# A minibinder against an Actinomyces peptidoglycan-binding protein

The starting design was a 63-residue minibinder, two helices joined by a loop, modelled against a peptidoglycan-binding domain-containing protein from Actinomyces.

Target sequence: MTIIRKIGVGMASVALLISATGPANAATAGAESATARPRCAATAPKKITTGSTAWVPAAKTRGSIDCWLAYDLAGYNSATYRLQESLKAAEGKAITVDGCFGQATKTAVLQVQARYGLIQDGIYGPSTGGAMKWRGSNGSIGKWL

Starting design: SETLSEKMKKMFDKFYKEHEDFYEKYPNDDDYGGANMSEEDFEKFVKLSDELDKRLDEIRAAA

Folding the sequences together gives this model.
């Protein structure tokens, strides 16, 4: 509401070309992620149904596992590494565990989301994490408690 | 020869073993978002996470 009023003052034409007409899907996904959850950038322990503890994606902000991971050209992320570790070991996905959320990792997340009846957006979040299986530190496979 | 994934896994295991007192003090994800963890320890968690990322990035760069 207020944004449109202010944009219309002296520089609206240029700002509209740059900010308002960008790729709606990418901007919407980025805005939703930034508004709803921080990006996962750390790892935290999470108890699983076997009694073991898995290392799971977490934020560097309070709120811990309430964070997201998606396709990212920027490179290595230890939270991505832990996601990939369980996608491979617990969900049987043939991916490289390298900490880089590339196309293979996105495909694995889509397949897990399809498997568990989730929204298939290729974006890891707490709903996907809570539905999928995880490898505990003792090697057991279980879901989040 | 040891794969990149194997080197990273070894570094993860070593890193958590080196700091196991911290992670045993905070063994639940709820600890990291709530009042159970002091501001000082949360800042330590962030620093440990940054150091882990640095070590793993060095392994990737050397491969």
């Amino acid at each position: 509401m207020t944004i449109i009023r202010k944009i219309g003052v002296g520089m609206a034409s240029v700002a509209l070309l740059i900010s308002a007409t960008g790729p709606a899907n990418a901007a919407t996904a980025g805005a939703e992620s930034a508004t709803a959850r921080p990006r996962c950038a750390a790892t935290a322990p999470k108890k699983i149904t076997t009694g073991s503890t898995a290392w799971v994606p977490a934020a560097k902000t309070r709120g811990s596992i309430d964070c997201w991971l998606a396709y990212d050209l920027a490179g290595y992320n230890s939270a991505t590494y832990r996601l990939q570790e369980s996608l491979k070991a617990a969900e049987g996905k043939a991916i490289t565990v390298d900490g880089c959320f590339g196309q293979a990792t996105k495909t694995a997340v889509l397949q897990v989301q399809a498997r568990y009846g989730l929204i298939q957006d290729g974006i890891y979040g707490p709903s996907t994490g809570g539905a999928m299986k995880w490898r505990g530190s003792n090697g057991s496979i279980g879901k989040w408690l | 020869s040891e794969t990149l994934s194997e080197k990273m896994k070894k570094m993860f295991d070593k890193f958590y073993k080196e700091h196991e007192d911290f992670y045993e003090k905070y063994p639940n994800d709820d600890d990291y978002g709530g009042a159970n963890m002091s501001e000082e320890d949360f800042e330590k968690f962030v620093k440990l996470s940054d150091e882990l990322d640095k070590r793993l990035d060095e392994i990737r760069a050397a491969a």

The first helix laid Met8 and Phe12 against target Tyr81, and Tyr16 and Tyr23 against target Trp55. The loop reached target Pro45 and Arg62. From the second helix, Glu39 formed a salt bridge with target Arg62, as did Asp50 and Asp53 with target Lys60. Every verdict on binding came from a computed assessment of a predicted structure, and nothing was measured.

## Along the helices

The first mutant combined p.Tyr16Asn, p.Phe45His and p.Asp53Tyr, and it ranked far lower than the start. Binder Tyr16 had hydrogen-bonded to target Thr43, Phe45 had covered target Ala42 and Thr43, and Asp53 had engaged target Lys60 and Ser78. No reliable pose emerged. Lost packing and lost charge pairing were both plausible causes, but no single mutation could be blamed.

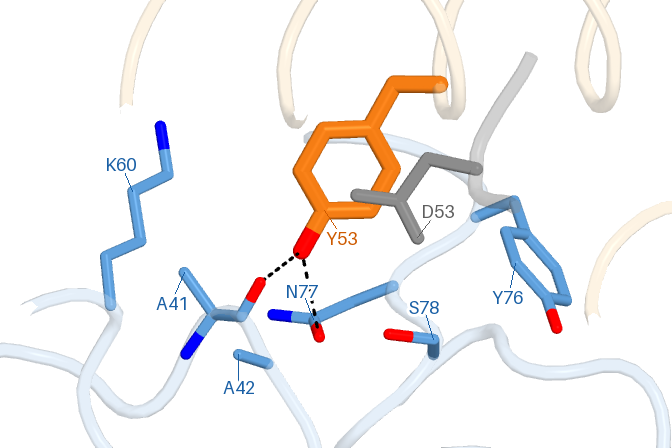
The p.Asp53Tyr site beside target Lys60 and Ser78, with the old side chain gray, the new one orange and target residues blue. These views use one predicted model apiece and draw its polar contacts as dashes; the description keeps to bonds found in a majority of the models.

With p.Asn28Asp, predicted affinity fell sharply. Binder Asn28 had only grazed target Pro45, and the mutant could not be placed with confidence, so the contacts left the cost of this new charge unexplained.

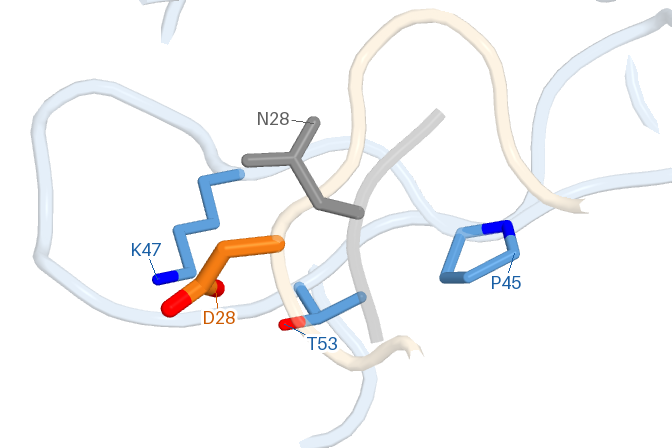
The p.Asn28Asp mutation, laid onto the earlier pose, near target Pro45, Lys47 and Thr53.

Together, p.Phe12Met, p.Asp50Thr and p.Asp53Asn scored far below the start, with no dependable pose. They removed the ring resting on target Ser78, Tyr81 and Arg82 and neutralized the partners of target Lys60. Either loss might have mattered.

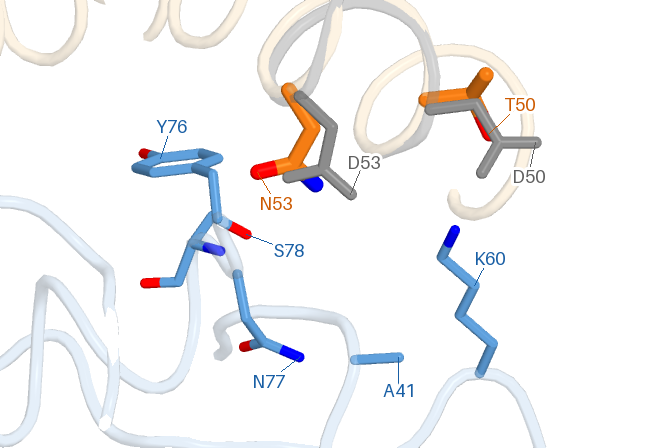
The p.Asp53Asn and p.Asp50Thr mutations on the earlier pose, near target Lys60 and Ser78.

The modelled interaction got much weaker with p.Arg60Leu. Binder Arg60 had lain against target Tyr76. Leucine perhaps lacked the reach or the positive charge that suits an aromatic face, though its own position was uncertain.

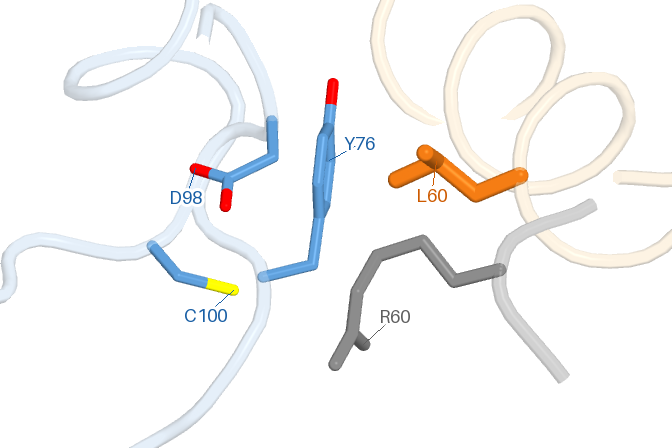
The p.Arg60Leu site with target Tyr76, Asp98 and Cys100.

Next came p.Leu52Pro, which ranked far lower. Binder Leu52 had rested on target Ser78, and the mutant found no convincing fit. Proline lacks a backbone amide hydrogen and may have disrupted the helix.

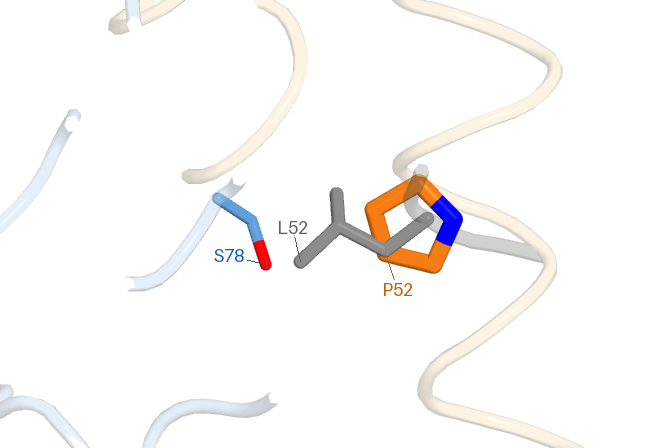
The p.Leu52Pro mutation on the earlier pose, beside target Ser78.

At the same position, p.Leu52Met was predicted to bind far more weakly. No trustworthy contact replaced the one with target Ser78. Methionine is hydrophobic and comfortable in helices, which suggested that leucine's shape mattered too.

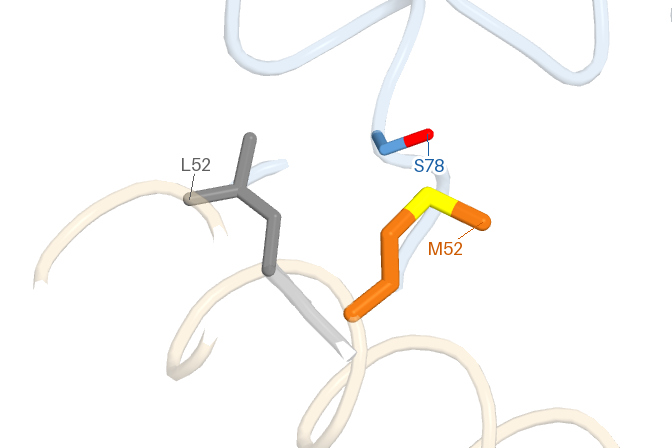
The p.Leu52Met site beside target Ser78.

The p.Ser49Met mutant scored far below the start. The binder's small serine had sat against target Ala42. A long nonpolar chain may have suited that spot poorly, but there was no firm pose to check.

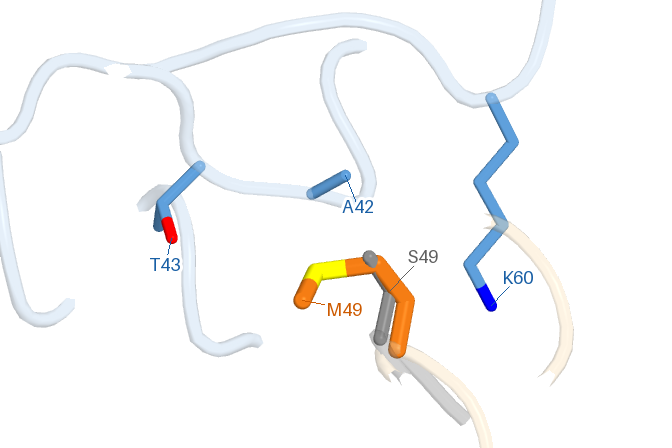
The p.Ser49Met mutation on the earlier pose, near target Ala42, Thr43 and Lys60.

Predicted affinity fell steeply with p.Ser5Asn, and the placement became unreliable. Binder Ser5 had hydrogen-bonded to the backbone of target Val97, a geometry the longer asparagine possibly could not reproduce.

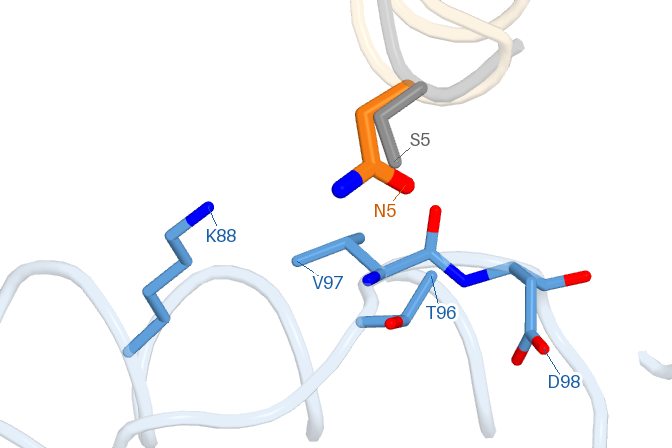
The p.Ser5Asn mutation on the earlier pose, near target Val97 and Asp98.

Then p.Leu52Thr ranked far lower, without a credible pose. Threonine is shorter and more polar than the leucine that had met target Ser78. Like proline and methionine, it apparently could not stand in for leucine, and the start remained the working design.

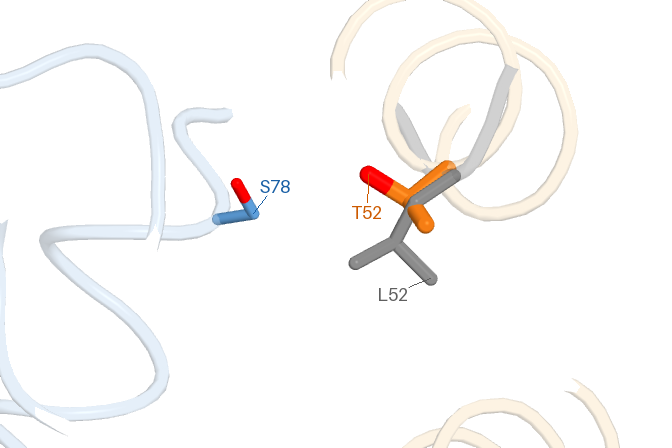
The p.Leu52Thr mutation on the earlier pose, beside target Ser78.

## The helix ends

With p.Asp29Ser, predicted affinity rose, and this mutant became the working design. Binder Asp29 had formed a salt bridge with target Lys46 and touched target Ile65. Serine gave those up, kept the backbone bonds to target Pro45 and Ser64, and added a hydrogen bond to the Pro45 backbone. Binder Asp30 took over the salt bridge, so the hydroxyl seemed to add a bond at little cost.

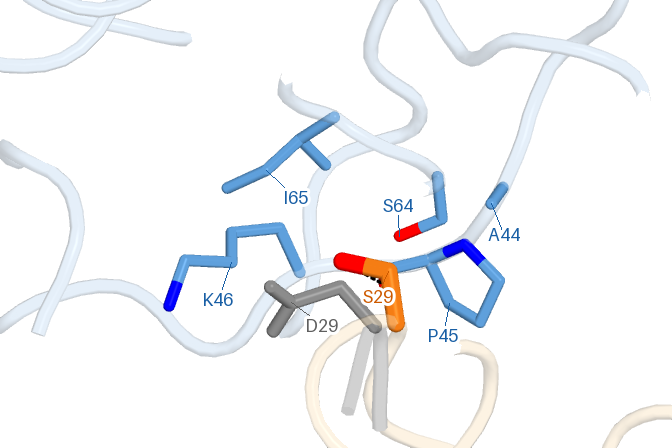
The p.Asp29Ser site with target Pro45, Lys46, Ser64 and Ile65.

The p.Asp57Ser mutant scored below that design and was set aside. Binder Asp57 had only brushed target Tyr76, and serine made no lasting contact. The effect was probably indirect: binder Tyr32 and Phe45 gained packing, but backbone hydrogen bonds from binder Ser5 to target Tyr81 and from binder Gly34 to target Arg62 disappeared.

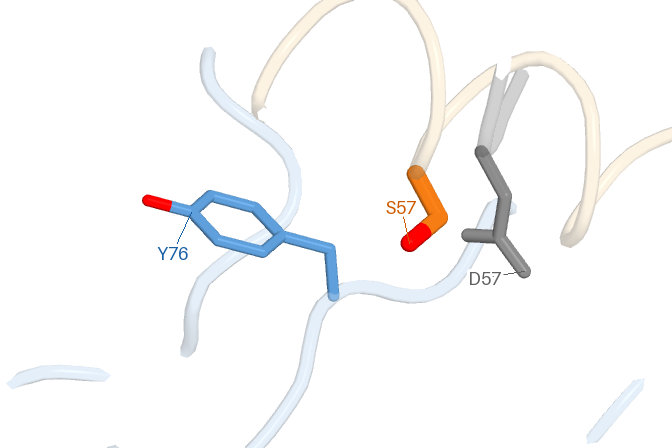
The p.Asp57Ser site beside target Tyr76.

## Around target Trp55

The p.Tyr16Phe mutant was predicted to bind more tightly and was carried forward. Losing the hydroxyl ended the hydrogen bond to target Thr43, but the ring now rested on both Thr43 and Trp55 of the target. Binder Leu52 and Leu56 also gained contact with target Ser78, while binder Asp53 lost its bond there. In this pose, nonpolar packing appeared to outweigh the lost bonds.

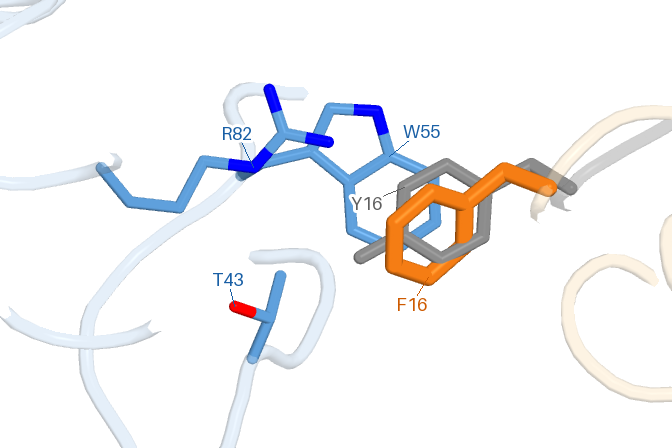
The p.Tyr16Phe site with target Thr43, Trp55 and Arg82.

A mutant joining the reversion p.Phe16Tyr to p.Pro27Val and p.Ser49Gln ranked higher and became the working design. The pose shifted, and the restored tyrosine lay against target Pro45, Thr53 and Trp55. Binder Pro27 had scarcely reached the target, whereas valine ran along target Pro45, Lys46 and Lys47 and bonded backbone to backbone with Lys47, plausibly through the amide hydrogen that proline lacks.

Binder Ser49 had by then been touching target Lys60. Glutamine instead met target Ala42 and hydrogen-bonded to the side chain and backbone of target Thr43. Elsewhere, binder Phe12 gained target Trp55, and binder Ser5 let go of target Val97. A closer fit to the target's strands probably helped, but no mutation could be credited alone.

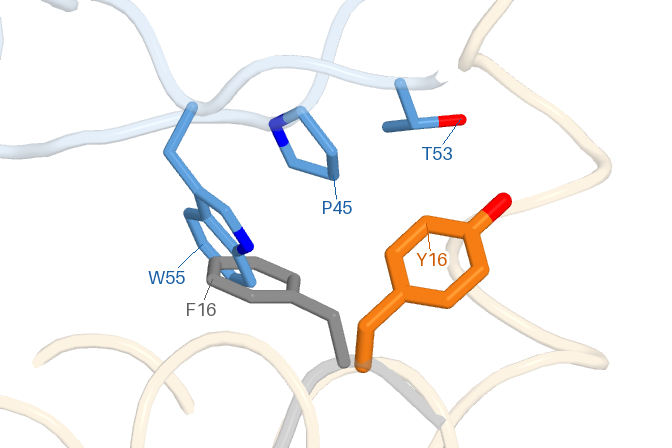
The p.Phe16Tyr site with target Pro45, Thr53 and Trp55, the old binder laid onto the new pose.

Predicted affinity stayed about level with p.Asp13Tyr, which was not kept. The ring settled on target Ser137, which aspartate had merely skimmed. However, binder Lys9 lost its bond to the Ser137 backbone and came near the like charge of target Arg135, perhaps cancelling the gain.

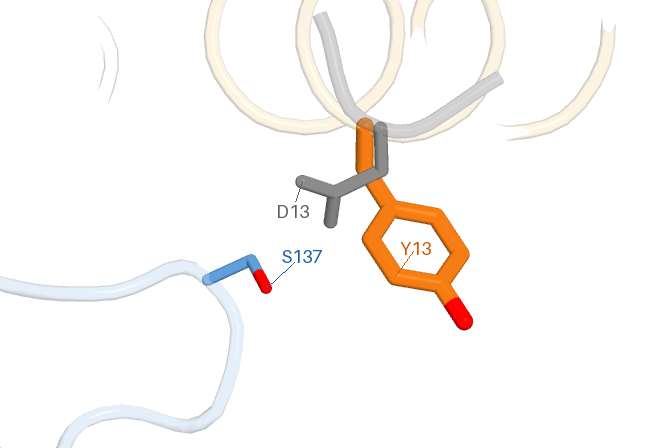
The p.Asp13Tyr site beside target Ser137.

Combining p.Phe12Tyr, p.Tyr16Phe and p.Gln49Glu made the modelled interaction much weaker and left the pose unresolved. The mutations added a hydroxyl to the ring among target Trp55, Tyr81 and Arg82, removed one from the ring by target Pro45 and Thr53, and put a charge on the partner of target Thr43. Their effects could not be separated.

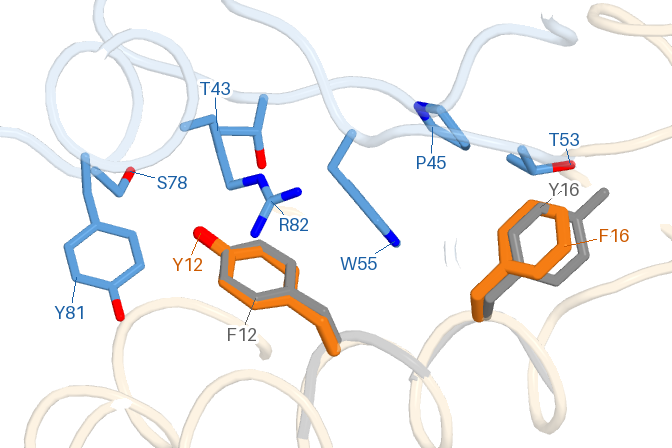
The p.Phe12Tyr and p.Tyr16Phe mutations on the earlier pose, near target Pro45, Trp55, Tyr81 and Arg82.

## Around target Ser64 and Thr43

The p.Asp30Gly mutant scored above the working design and replaced it. In the shifted pose, binder Asp30 had made only glancing contact with target Lys46, Ile65 and Leu145. Glycine bonded through its backbone to target Ser64, and its flexibility may have let the loop settle. Binder Gly33 gained a backbone bond to target Arg62, while binder Phe12 and Phe45 reached target Thr43 and Ser64, respectively.

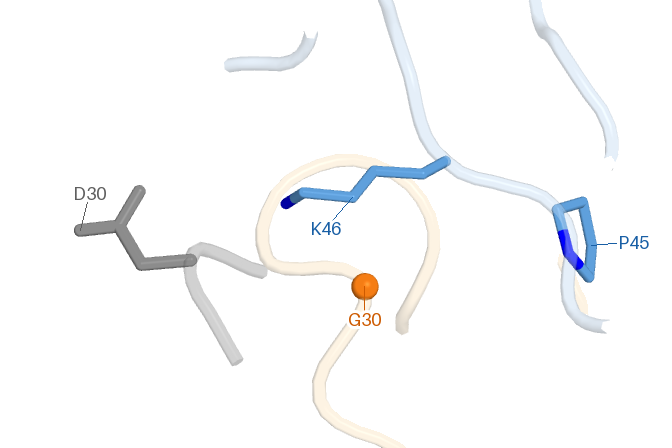
The p.Asp30Gly site with target Pro45 and Lys46, the old binder laid onto the new pose.

With p.Gln49Leu, predicted affinity fell a long way, and no pose could be trusted. Leucine could not supply glutamine's hydrogen bonds to target Thr43. A preference here for neutral polar side chains would also fit the mutants carrying methionine and glutamate.

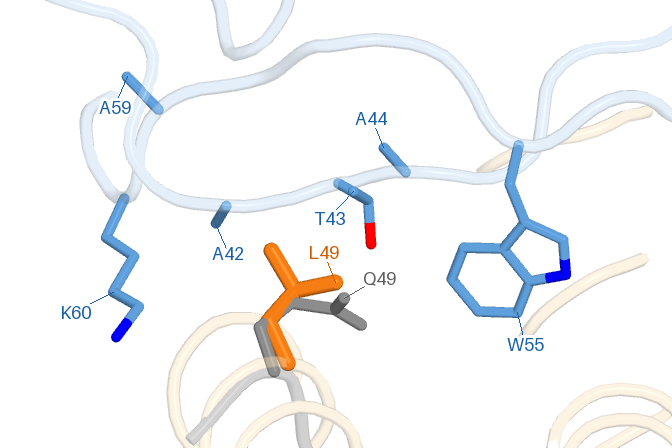
The p.Gln49Leu mutation on the earlier pose, near target Ala42, Thr43 and Trp55.

## The whole interface

The best design carried p.Pro27Val, p.Asp29Ser, p.Asp30Gly and p.Ser49Gln. It ranked far higher than the start, with a confidently predicted interface.

Final design: SETLSEKMKKMFDKFYKEHEDFYEKYVNSGDYGGANMSEEDFEKFVKLQDELDKRLDEIRAAA

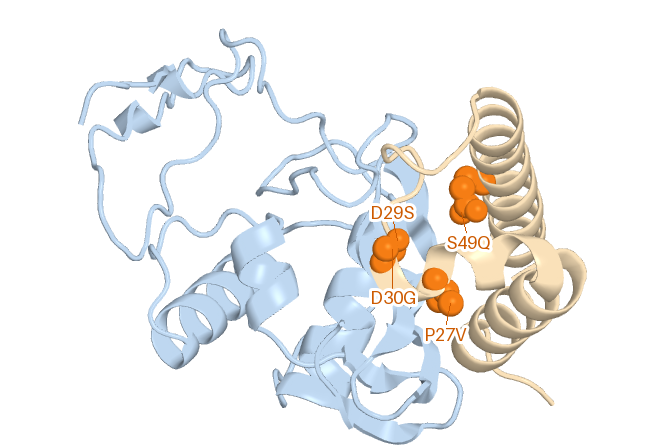
The final complex, with the target pale blue, the binder pale orange and side chains that differ from the start as orange spheres.

The predictions favored aromatic binder residues at 12, 16 and 23 around target Trp55, with phenylalanine or tyrosine at 16 depending on context. They favored backbone hydrogen bonding where the first helix met the loop, with valine at 27, serine at 29 and glycine at 30. On the second helix, the preferred design had a neutral amide at 49 for target Thr43, leucine at 52, arginine at 60 against target Tyr76, and acids at 39 and 50 facing target Arg62 and Lys60. Several of these choices were tested only in combination, and positions 23 and 39 were never varied.

The predictions argued against nonpolar side chains at binder position 49, against replacing Leu52 or Arg60, and against the combinations that removed Asp53 along with an aromatic contact. Even lightly engaged binder residues such as Asn28 and Asp57 could not be assumed free to change.